Designing a minibinder against a probable chorismate pyruvate-lyase

A helical proline marks this site on the probable chorismate pyruvate-lyase of Aliidiomarina, with a methionine, an aspartate and the N-terminal segment nearby. A 63-residue minibinder lays its strands across this patch. All structures here are modelled, and every outcome is a prediction drawn from them, not a measurement.

Target sequence: MVPNWQEPAQRIHGNLSSWLLDPGSLTAKLKGLSQSFHVELLFQREQACQPHEMDFLDINPNTPTLVREVLLHCDQTPWVYARSVIPLTALSAADQTLAKMGTNPLGEQLFTRAGIQPGRIQVASFGPQTRPGRLNTRYFQTKETLWGRRRLFHLQQGAISVAEVFLSPSPCYAKGST

Starting binder, the first working design: MSELTYFYNSNGSLFVYFDGYIFLYAGRKKSWYVWDAEGDIELDIKDFQKELAYVIEEVARRQ

Folding the sequences together gives this model.
Amino acid sequence: MVPNWQEPAQRIHGNLSSWLLDPGSLTAKLKGLSQSFHVELLFQREQACQPHEMDFLDINPNTPTLVREVLLHCDQTPWVYARSVIPLTALSAADQTLAKMGTNPLGEQLFTRAGIQPGRIQVASFGPQTRPGRLNTRYFQTKETLWGRRRLFHLQQGAISVAEVFLSPSPCYAKGST
Amino acid sequence: MSELTYFYNSNGSLFVYFDGYIFLYAGRKKSWYVWDAEGDIELDIKDFQKELAYVIEEVARRQ
């Protein structure tokens, strides 16, 4: 199922929207809210991206892309599934470290490197049959709808995309107030 | 006949689910593409011209 990525609605309120629309580094926010933080690499390889990613990046489907998926663990529990799509044509020699991140958090690199310009945030929901939904069910035995965000990050030679889907333990789903 | 559903994204591109395929009109490229049902494998749009003609006509009819 292709996510229906939309611009955020005007006058977004509540804890979920404050997390989805936070313009800063999610990695820095997660580290600040937890006593331990680590990245679990699910995979990183050159492969075709999906149609909504090709469209978002404004690339052709046969453009070589590096695809990276991780889980961001806070206090030994996965709070975030993240998927990055990195067209190889967007990388200069100075950007090669982005392609070799391993278990290093990509989000911190994107907000600290000179010459990287973050794009606007889009949001979407993810049902239990989506990849983040199936991961969430496997970890937490729930079939609730999840929420995620994505952005472009503009480099000198092109853009990369980063999507982050909040899993059930994330504080963004806490009821009441923040 | 197969059901057809569609949506436009915030970039003005059109995604159409029809006959077990995903058709995409990429608004910036002004070109059609087609993928398998999961969106994992791009297919050759030239092999889908009858389906595409129906997709174009049906989306236009619903607007």
């Amino acid at each position: 199922m292709v996510p229906n990525w939309q611009e955020p609605a005007q006058r977004i309120h509540g804890n979920l929207s404050s997390w989805l629309l936070d313009p800063g580094s999610l990695t820095a926010k997660l580290k600040g809210l937890s006593q331990s933080f680590h990245v679990e690499l699910l995979f990183q390889r050159e492969q075709a991206c999906q149609p909504h990613e090709m469209d978002f990046l404004d690339i052709n489907p046969n453009t070589p892309t590096l695809v990276r998926e991780v889980l961001l663990h806070c206090d030994q529990t996965p709070w975030v599934y993240a998927r990055s799509v990195i067209p190889l044509t967007a990388l200069s020699a100075a950007d090669q470290t982005l392609a070799k991140m391993g278990t290093n958090p990509l989000g911190e690199q994107l907000f600290t490197r000179a010459g990287i310009q973050p794009g606007r945030i889009q949001v979407a929901s993810f049902g239990p049959q989506t990849r983040p939904g199936r991961l969430n069910t496997r970890y937490f035995q729930t079939k609730e709808t999840l929420w995620g965000r994505r952005r472009l990050f503009h480099l000198q030679q092109g853009a990369i995309s980063v999507a982050e889907v909040f899993l059930s333990p994330s504080p963004c789903y806490a009821k009441g107030s923040t | 006949m197969s059901e057809l559903t569609y949506f436009y994204n915030s970039n003005g591109s059109l995604f159409v689910y029809f006959d077990g395929y995903i058709f995409l009109y990429a608004g910036r490229k002004k070109s059609w593409y087609v993928w398998d049902a999961e969106g994992d494998i791009e297919l050759d749009i030239k092999d889908f011209q009858k389906e595409l003609a129906y997709v174009i006509e049906e989306v236009a009819r619903r607007q």

1. F15L+I22E changes two binder strand residues: Phe15 rests against target Val2, Pro51, His52 and Asp55, and Ile22 against Val2. The variant is predicted to bind more weakly and has no reliable pose. Shrinking one hydrophobic side chain and charging another probably leaves target Val2 poorly covered.

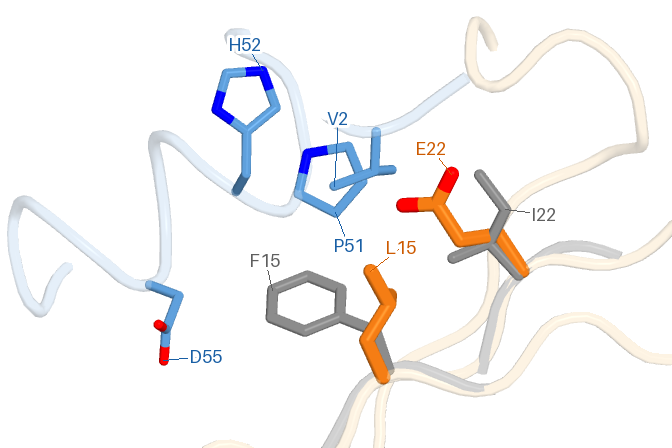
F15L+I22E overlaid on the earlier pose, with old side chains gray, new ones orange, and target Val2, Pro51, His52 and Asp55 blue. The close-ups each come from a single predicted structure, whose polar contacts are dashed; the text follows the consensus of the predictions, so the two can differ.

2. S10Y replaces a loop serine that touches target Glu7 and hydrogen-bonds to Gln122. It comes out behind in the prediction. The binder cannot be placed confidently; perhaps the ring is too bulky here.

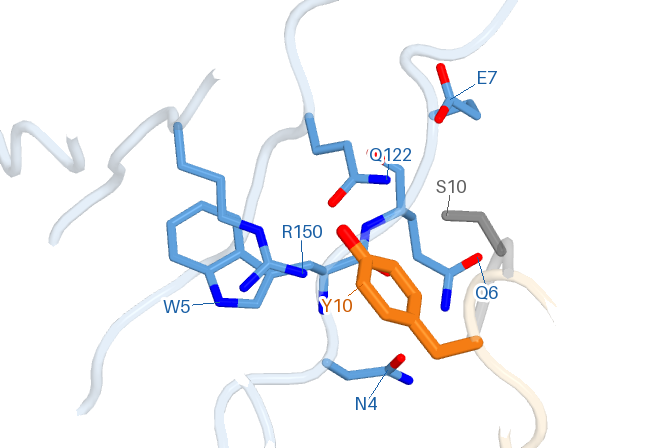
S10Y overlaid on the earlier pose, near target Gln6, Glu7 and Gln122.

3. W35V alters a strand tryptophan lying across target Pro51, Met54 and Pro61. Predicted binding is weaker, with no dependable pose. Valine is probably too short to span this nonpolar surface.

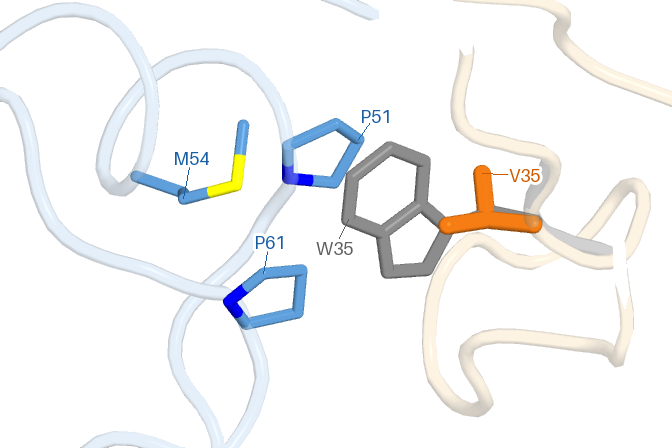
W35V overlaid on the earlier pose, with target Pro51, Met54 and Pro61.

4. S13N exchanges a strand serine that hydrogen-bonds to target Asp55. The prediction puts it behind and leaves its placement uncertain. Asparagine can also donate a hydrogen bond, but its extra length may not suit the spacing.

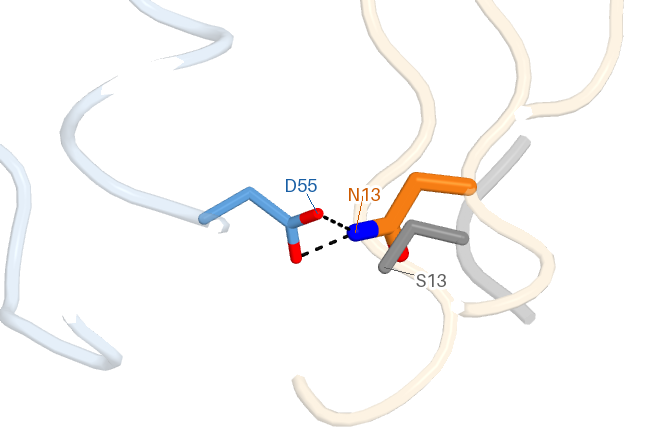
S13N beside target Asp55.

5. S10N+L24Y changes the serine beside target Glu7 and Gln122, along with a strand leucine on target Pro51. The pair is predicted to bind more weakly. No trustworthy pose emerges; crowding at the proline is plausible, but either substitution could be responsible.

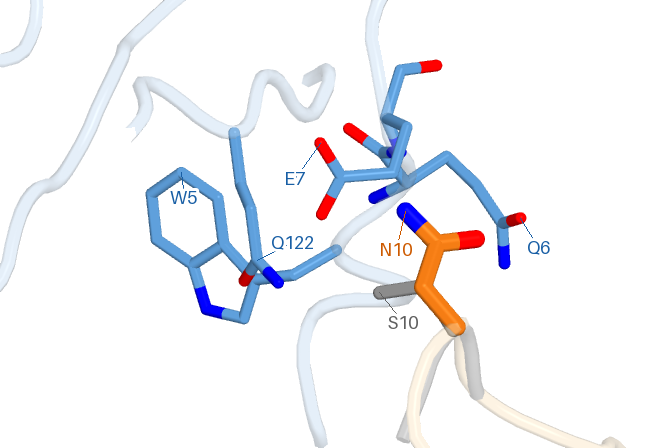
S10N overlaid on the earlier pose, near target Glu7 and Gln122.

6. F15L+Y33F+G39S alters the phenylalanine between target Val2 and the helix, a strand tyrosine on target Met54 and Pro61, and a loop glycine grazing Gln50 and Pro51. It falls behind in the prediction, without a settled pose. Sharing F15L with round 1 casts suspicion on losing that ring, though neither round isolates it.

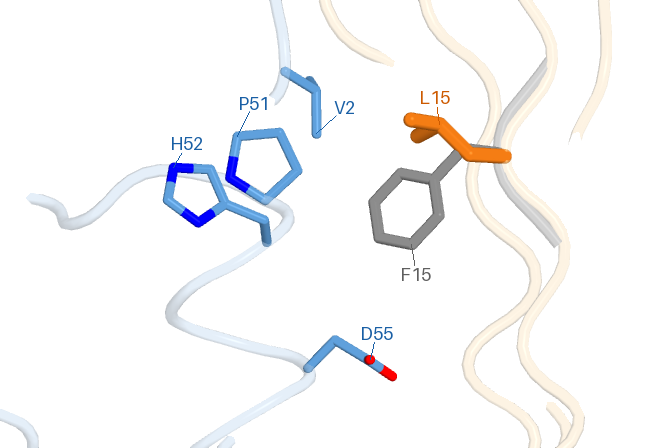
F15L overlaid on the earlier pose, with target Val2, Pro51, His52 and Asp55.

7. Y33M+E38D replaces the tyrosine on target Met54 and Pro61 and shortens a loop glutamate that brushes target Gln50. Weaker binding is predicted, so the starting sequence remains the working design. The pose is unresolved, but flexible methionine may cover the proline less well than a flat ring.

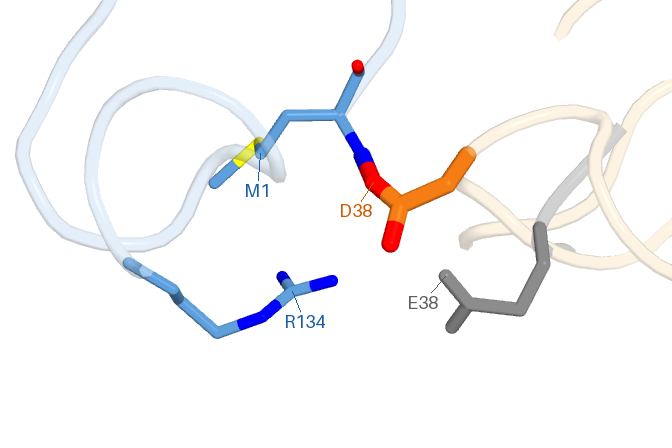
E38D with target Met1 and Arg134.

8. S10D+Y17S+F48H changes the serine at target Glu7 and Gln122, a strand tyrosine that lies on target Met1 and Val2 and bonds to the Val2 backbone, and a helix phenylalanine without stable target contact. It comes out far ahead in the prediction and becomes the working design. Binder Asp10 hydrogen-bonds to the target Glu7 backbone despite their like charges, and binder Arg28 gains a bond to the target Asp55 backbone. Neither Ser17 nor His48 holds onto the target. The new bonds may help, but the contacts hardly explain so large a gain, and no substitution can take sole credit.

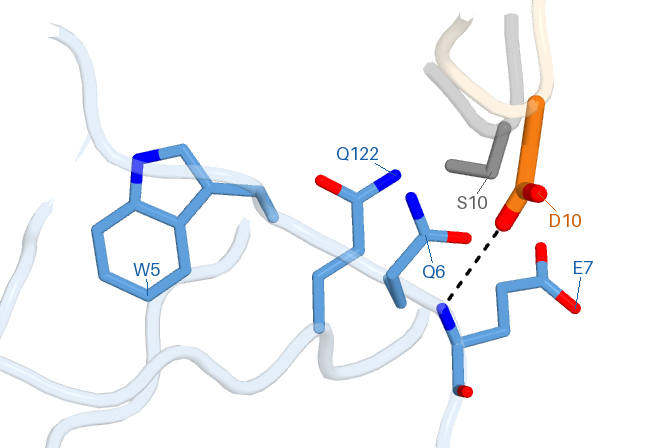
S10D near target Trp5, Gln6, Glu7 and Gln122.

9. S17E lengthens the new serine, which makes no lasting target contact. The variant is predicted to bind more tightly and is carried forward. Glu17 lies along target Met1 and Val2 and hydrogen-bonds to the Val2 backbone, so its reach probably restores a hold on the N-terminus.

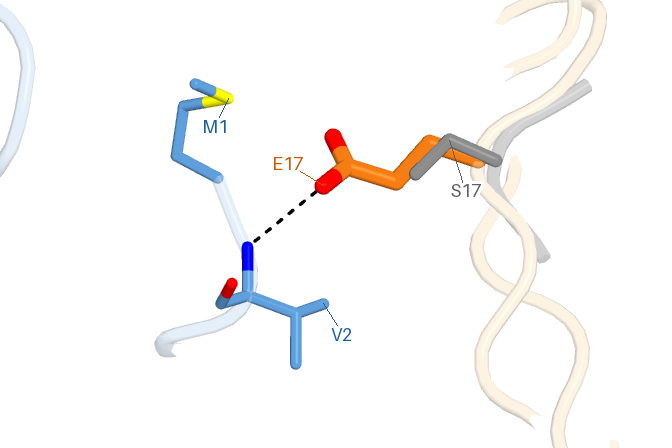
S17E with target Met1 and Val2.

10. G27A+E42P changes two loop residues, a glycine with no stable target contact and a glutamate against target Pro61. The pair comes out ahead in the prediction, and both are kept. Pro42 meets target Ala48 as well as Pro61, while Ala27 just brushes target Asp55. Binder Leu24 regains packing on target Pro51 and binder Trp35 adds Gln50, although the binder's Gly39 backbone loses its bond to Gln50. Broader packing and stiffer loops may both contribute.

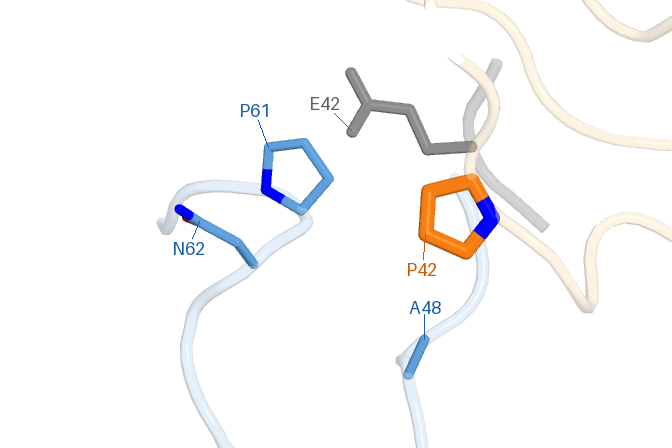
E42P with target Ala48, Pro61 and Asn62.

11. Y33F removes the hydroxyl from the ring on target Met54 and Pro61. Predicted binding is essentially unchanged, and tyrosine stays. Phenylalanine keeps the same packing, suggesting that the ring does the work. Binder Glu17 loses a bond that it makes to the target Met1 backbone in the working design.

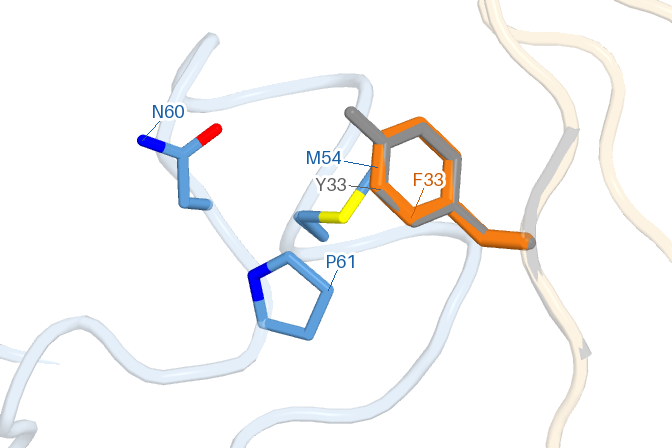
Y33F with target Met54, Asn60 and Pro61.

12. R28K swaps a loop arginine that bonds to the target Asp55 backbone and leans on Asp58. The prediction is about level, so arginine is retained. Lysine only skims Asp58, and binder Glu17 again loses its bond to target Met1; these interactions apparently add little.

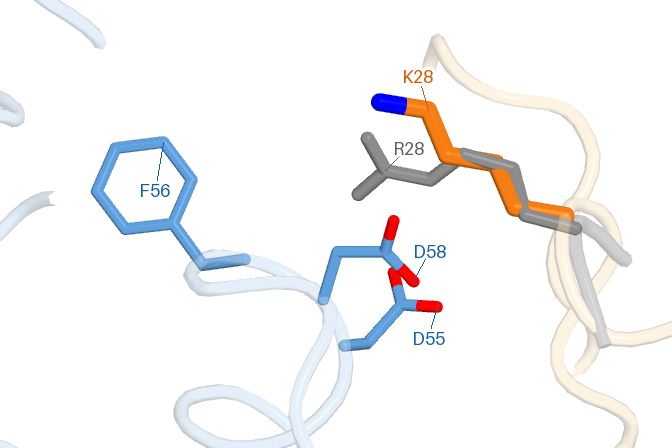
R28K with target Asp55, Phe56 and Asp58.

13. K29R replaces a loop lysine that forms a salt bridge with target Asp58 and touches Ile59. It roughly ties in the prediction and is not adopted. Arginine preserves these contacts and adds a bond to the Asp58 backbone, while binder Leu24 reaches target Met54. Either positive side chain seems sufficient.

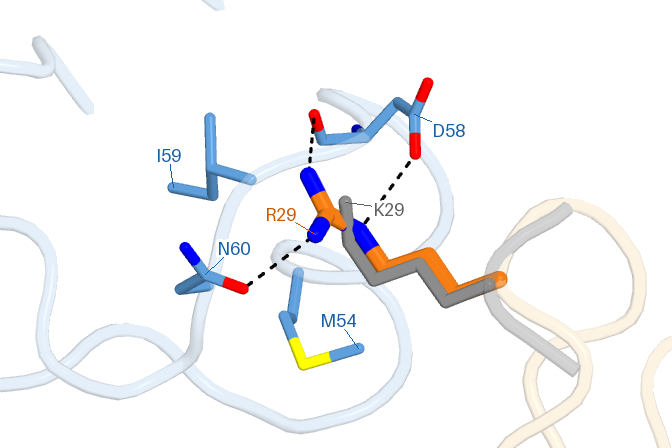
K29R with target Met54, Asp58 and Ile59.

14. F7Y+A27S+E38D alters a strand phenylalanine on target Val2 and Asn4, the alanine grazing Asp55, and the glutamate brushing Gln50 and Arg134. The variant is predicted to bind more weakly. Tyr7 keeps its packing and adds a bond to the target Pro3 backbone, Ser27 still grazes Asp55, and Asp38 skims only Gln50. These contacts do not clearly explain the loss, though E38D also appears in round 7.

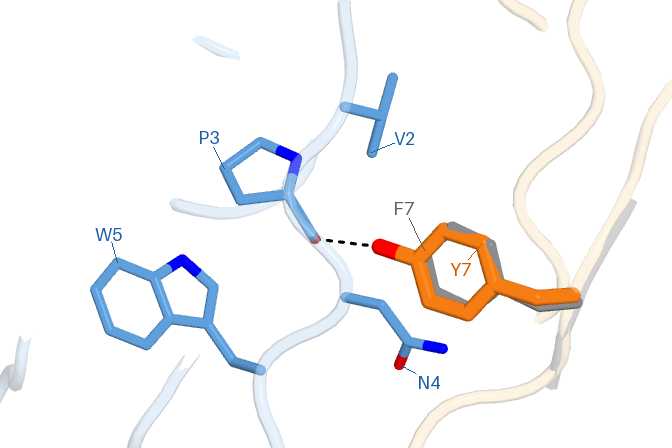
F7Y with target Val2, Pro3 and Asn4.

15. F15H+E38N changes the ring on target Val2, Pro51, His52 and Asp55, and the glutamate near Gln50 and Arg134. It comes out behind in the prediction. His15 retains only Val2 and His52, and Asn38 only brushes Gln50. Binder Tyr8 gains a backbone bond to target Gln6, and binder Asp10 settles against Gln6 and Glu7. The smaller, more polar ring may cost more than these additions return, although E38N could contribute.

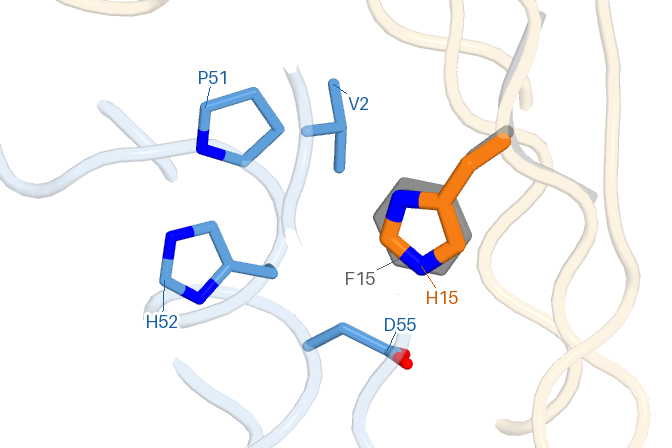
F15H with target Val2, Pro51, His52 and Asp55.

16. E17R+L24F+G39Y replaces the glutamate bonded to the backbone of target Met1 and Val2, the leucine on Pro51, and the glycine skirting Cys49, Gln50 and Pro51. Predicted binding is far weaker, and no credible pose is found. Added bulk around the proline, or charge reversal near the N-terminus, could be the cause.

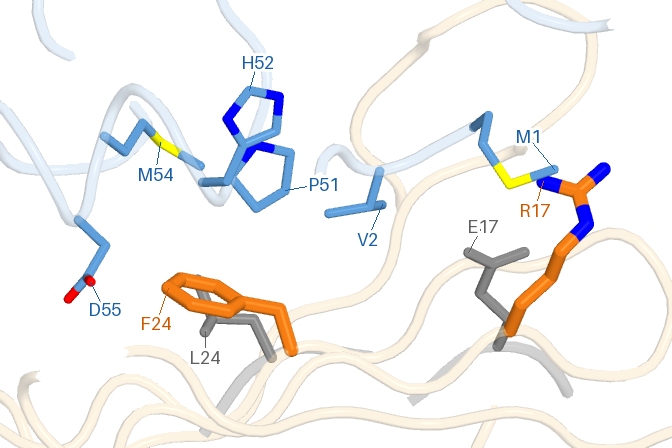
L24F+E17R with target Met1, Val2, Pro51 and Met54.

17. E17Y+L24F+W35Y changes the same glutamate and leucine, plus the tryptophan covering target Gln50, Pro51, Met54 and Pro61. The prediction places it far behind. Tyr17 keeps its N-terminal contacts except the Met1 bond, and Phe24 extends to target Met54 and Asp55, but Tyr35 holds only Pro51. Binder Phe15 loses target Asp55, and binder Ile22 loses Val2 and Pro51. The central packing appears disrupted, beyond what new contacts from binder Asn11, Lys29 and Glu38 can offset.

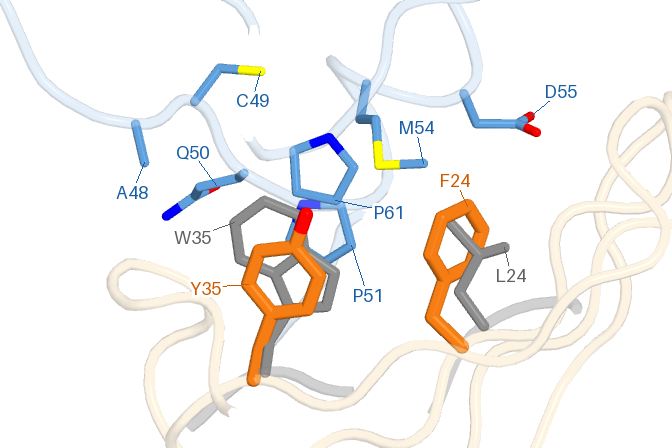
W35Y+L24F with target Gln50, Pro51, Met54, Asp55 and Pro61.

18. K29Y replaces the lysine paired with target Asp58 and touching Ile59. It is predicted to bind more weakly. Tyrosine meets target Met54 and hydrogen-bonds to the Asp58 side chain and backbone. Binder Arg28 takes over the salt bridge but gives up its bond to the target Asp55 backbone, while binder Asn11 and Leu24 gain contacts. Since arginine is tolerated at position 29, losing the positive charge there is the likely cost.

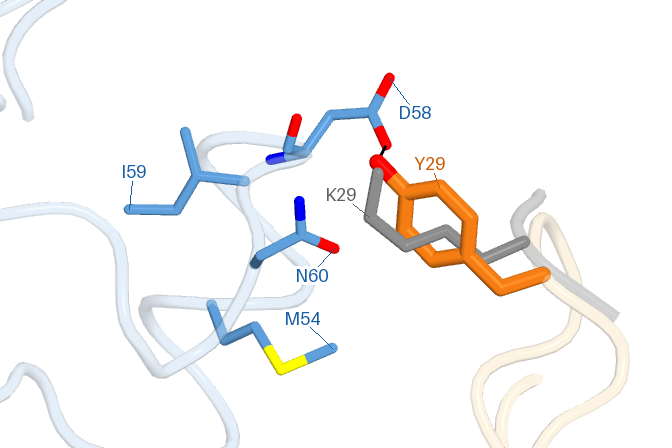
K29Y with target Met54, Asp58 and Ile59.

The best design overall is that of round 10, carrying S10D+Y17E+G27A+E42P+F48H relative to the start. It is predicted to bind far more tightly than the starting binder, with a confidently modelled interface.

Final sequence: MSELTYFYNDNGSLFVEFDGYIFLYAARKKSWYVWDAEGDIPLDIKDHQKELAYVIEEVARRQ

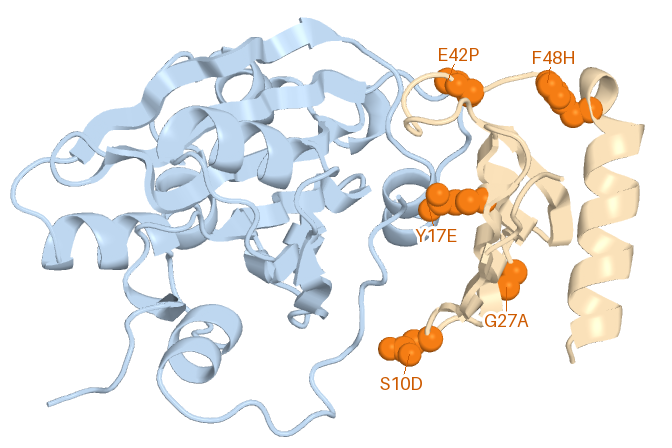
The final complex, with the target pale blue, the binder pale orange and side chains that differ from the start as orange spheres.

The predictions favor a closely fitted hydrophobic face over target Val2, Pro51, Met54 and Pro61. On the binder, that means Phe7, Phe15 and Trp35, aliphatic Ile22 and Leu24, and tyrosine or phenylalanine at 33. Around this face, they favor a small hydrogen-bond donor at 13, joining binder Asn9 on target Asp55; glutamate over serine at 17, reaching the target's N-terminal backbone; and lysine or arginine at 29, opposite target Asp58. Binder Asp10, His48, Ala27 and Pro42 are supported only in combination.

The changes to avoid are shrinking binder Trp35, lengthening Ser13 to asparagine, and placing tyrosine at 10 or 29. Combined substitutions also argue, less directly, against shrinking Phe15 or Glu38, charging position 22, or putting a ring at 24. Extra hydrogen bonds at the rim do not reliably improve predicted binding, so preserving the central packing comes first.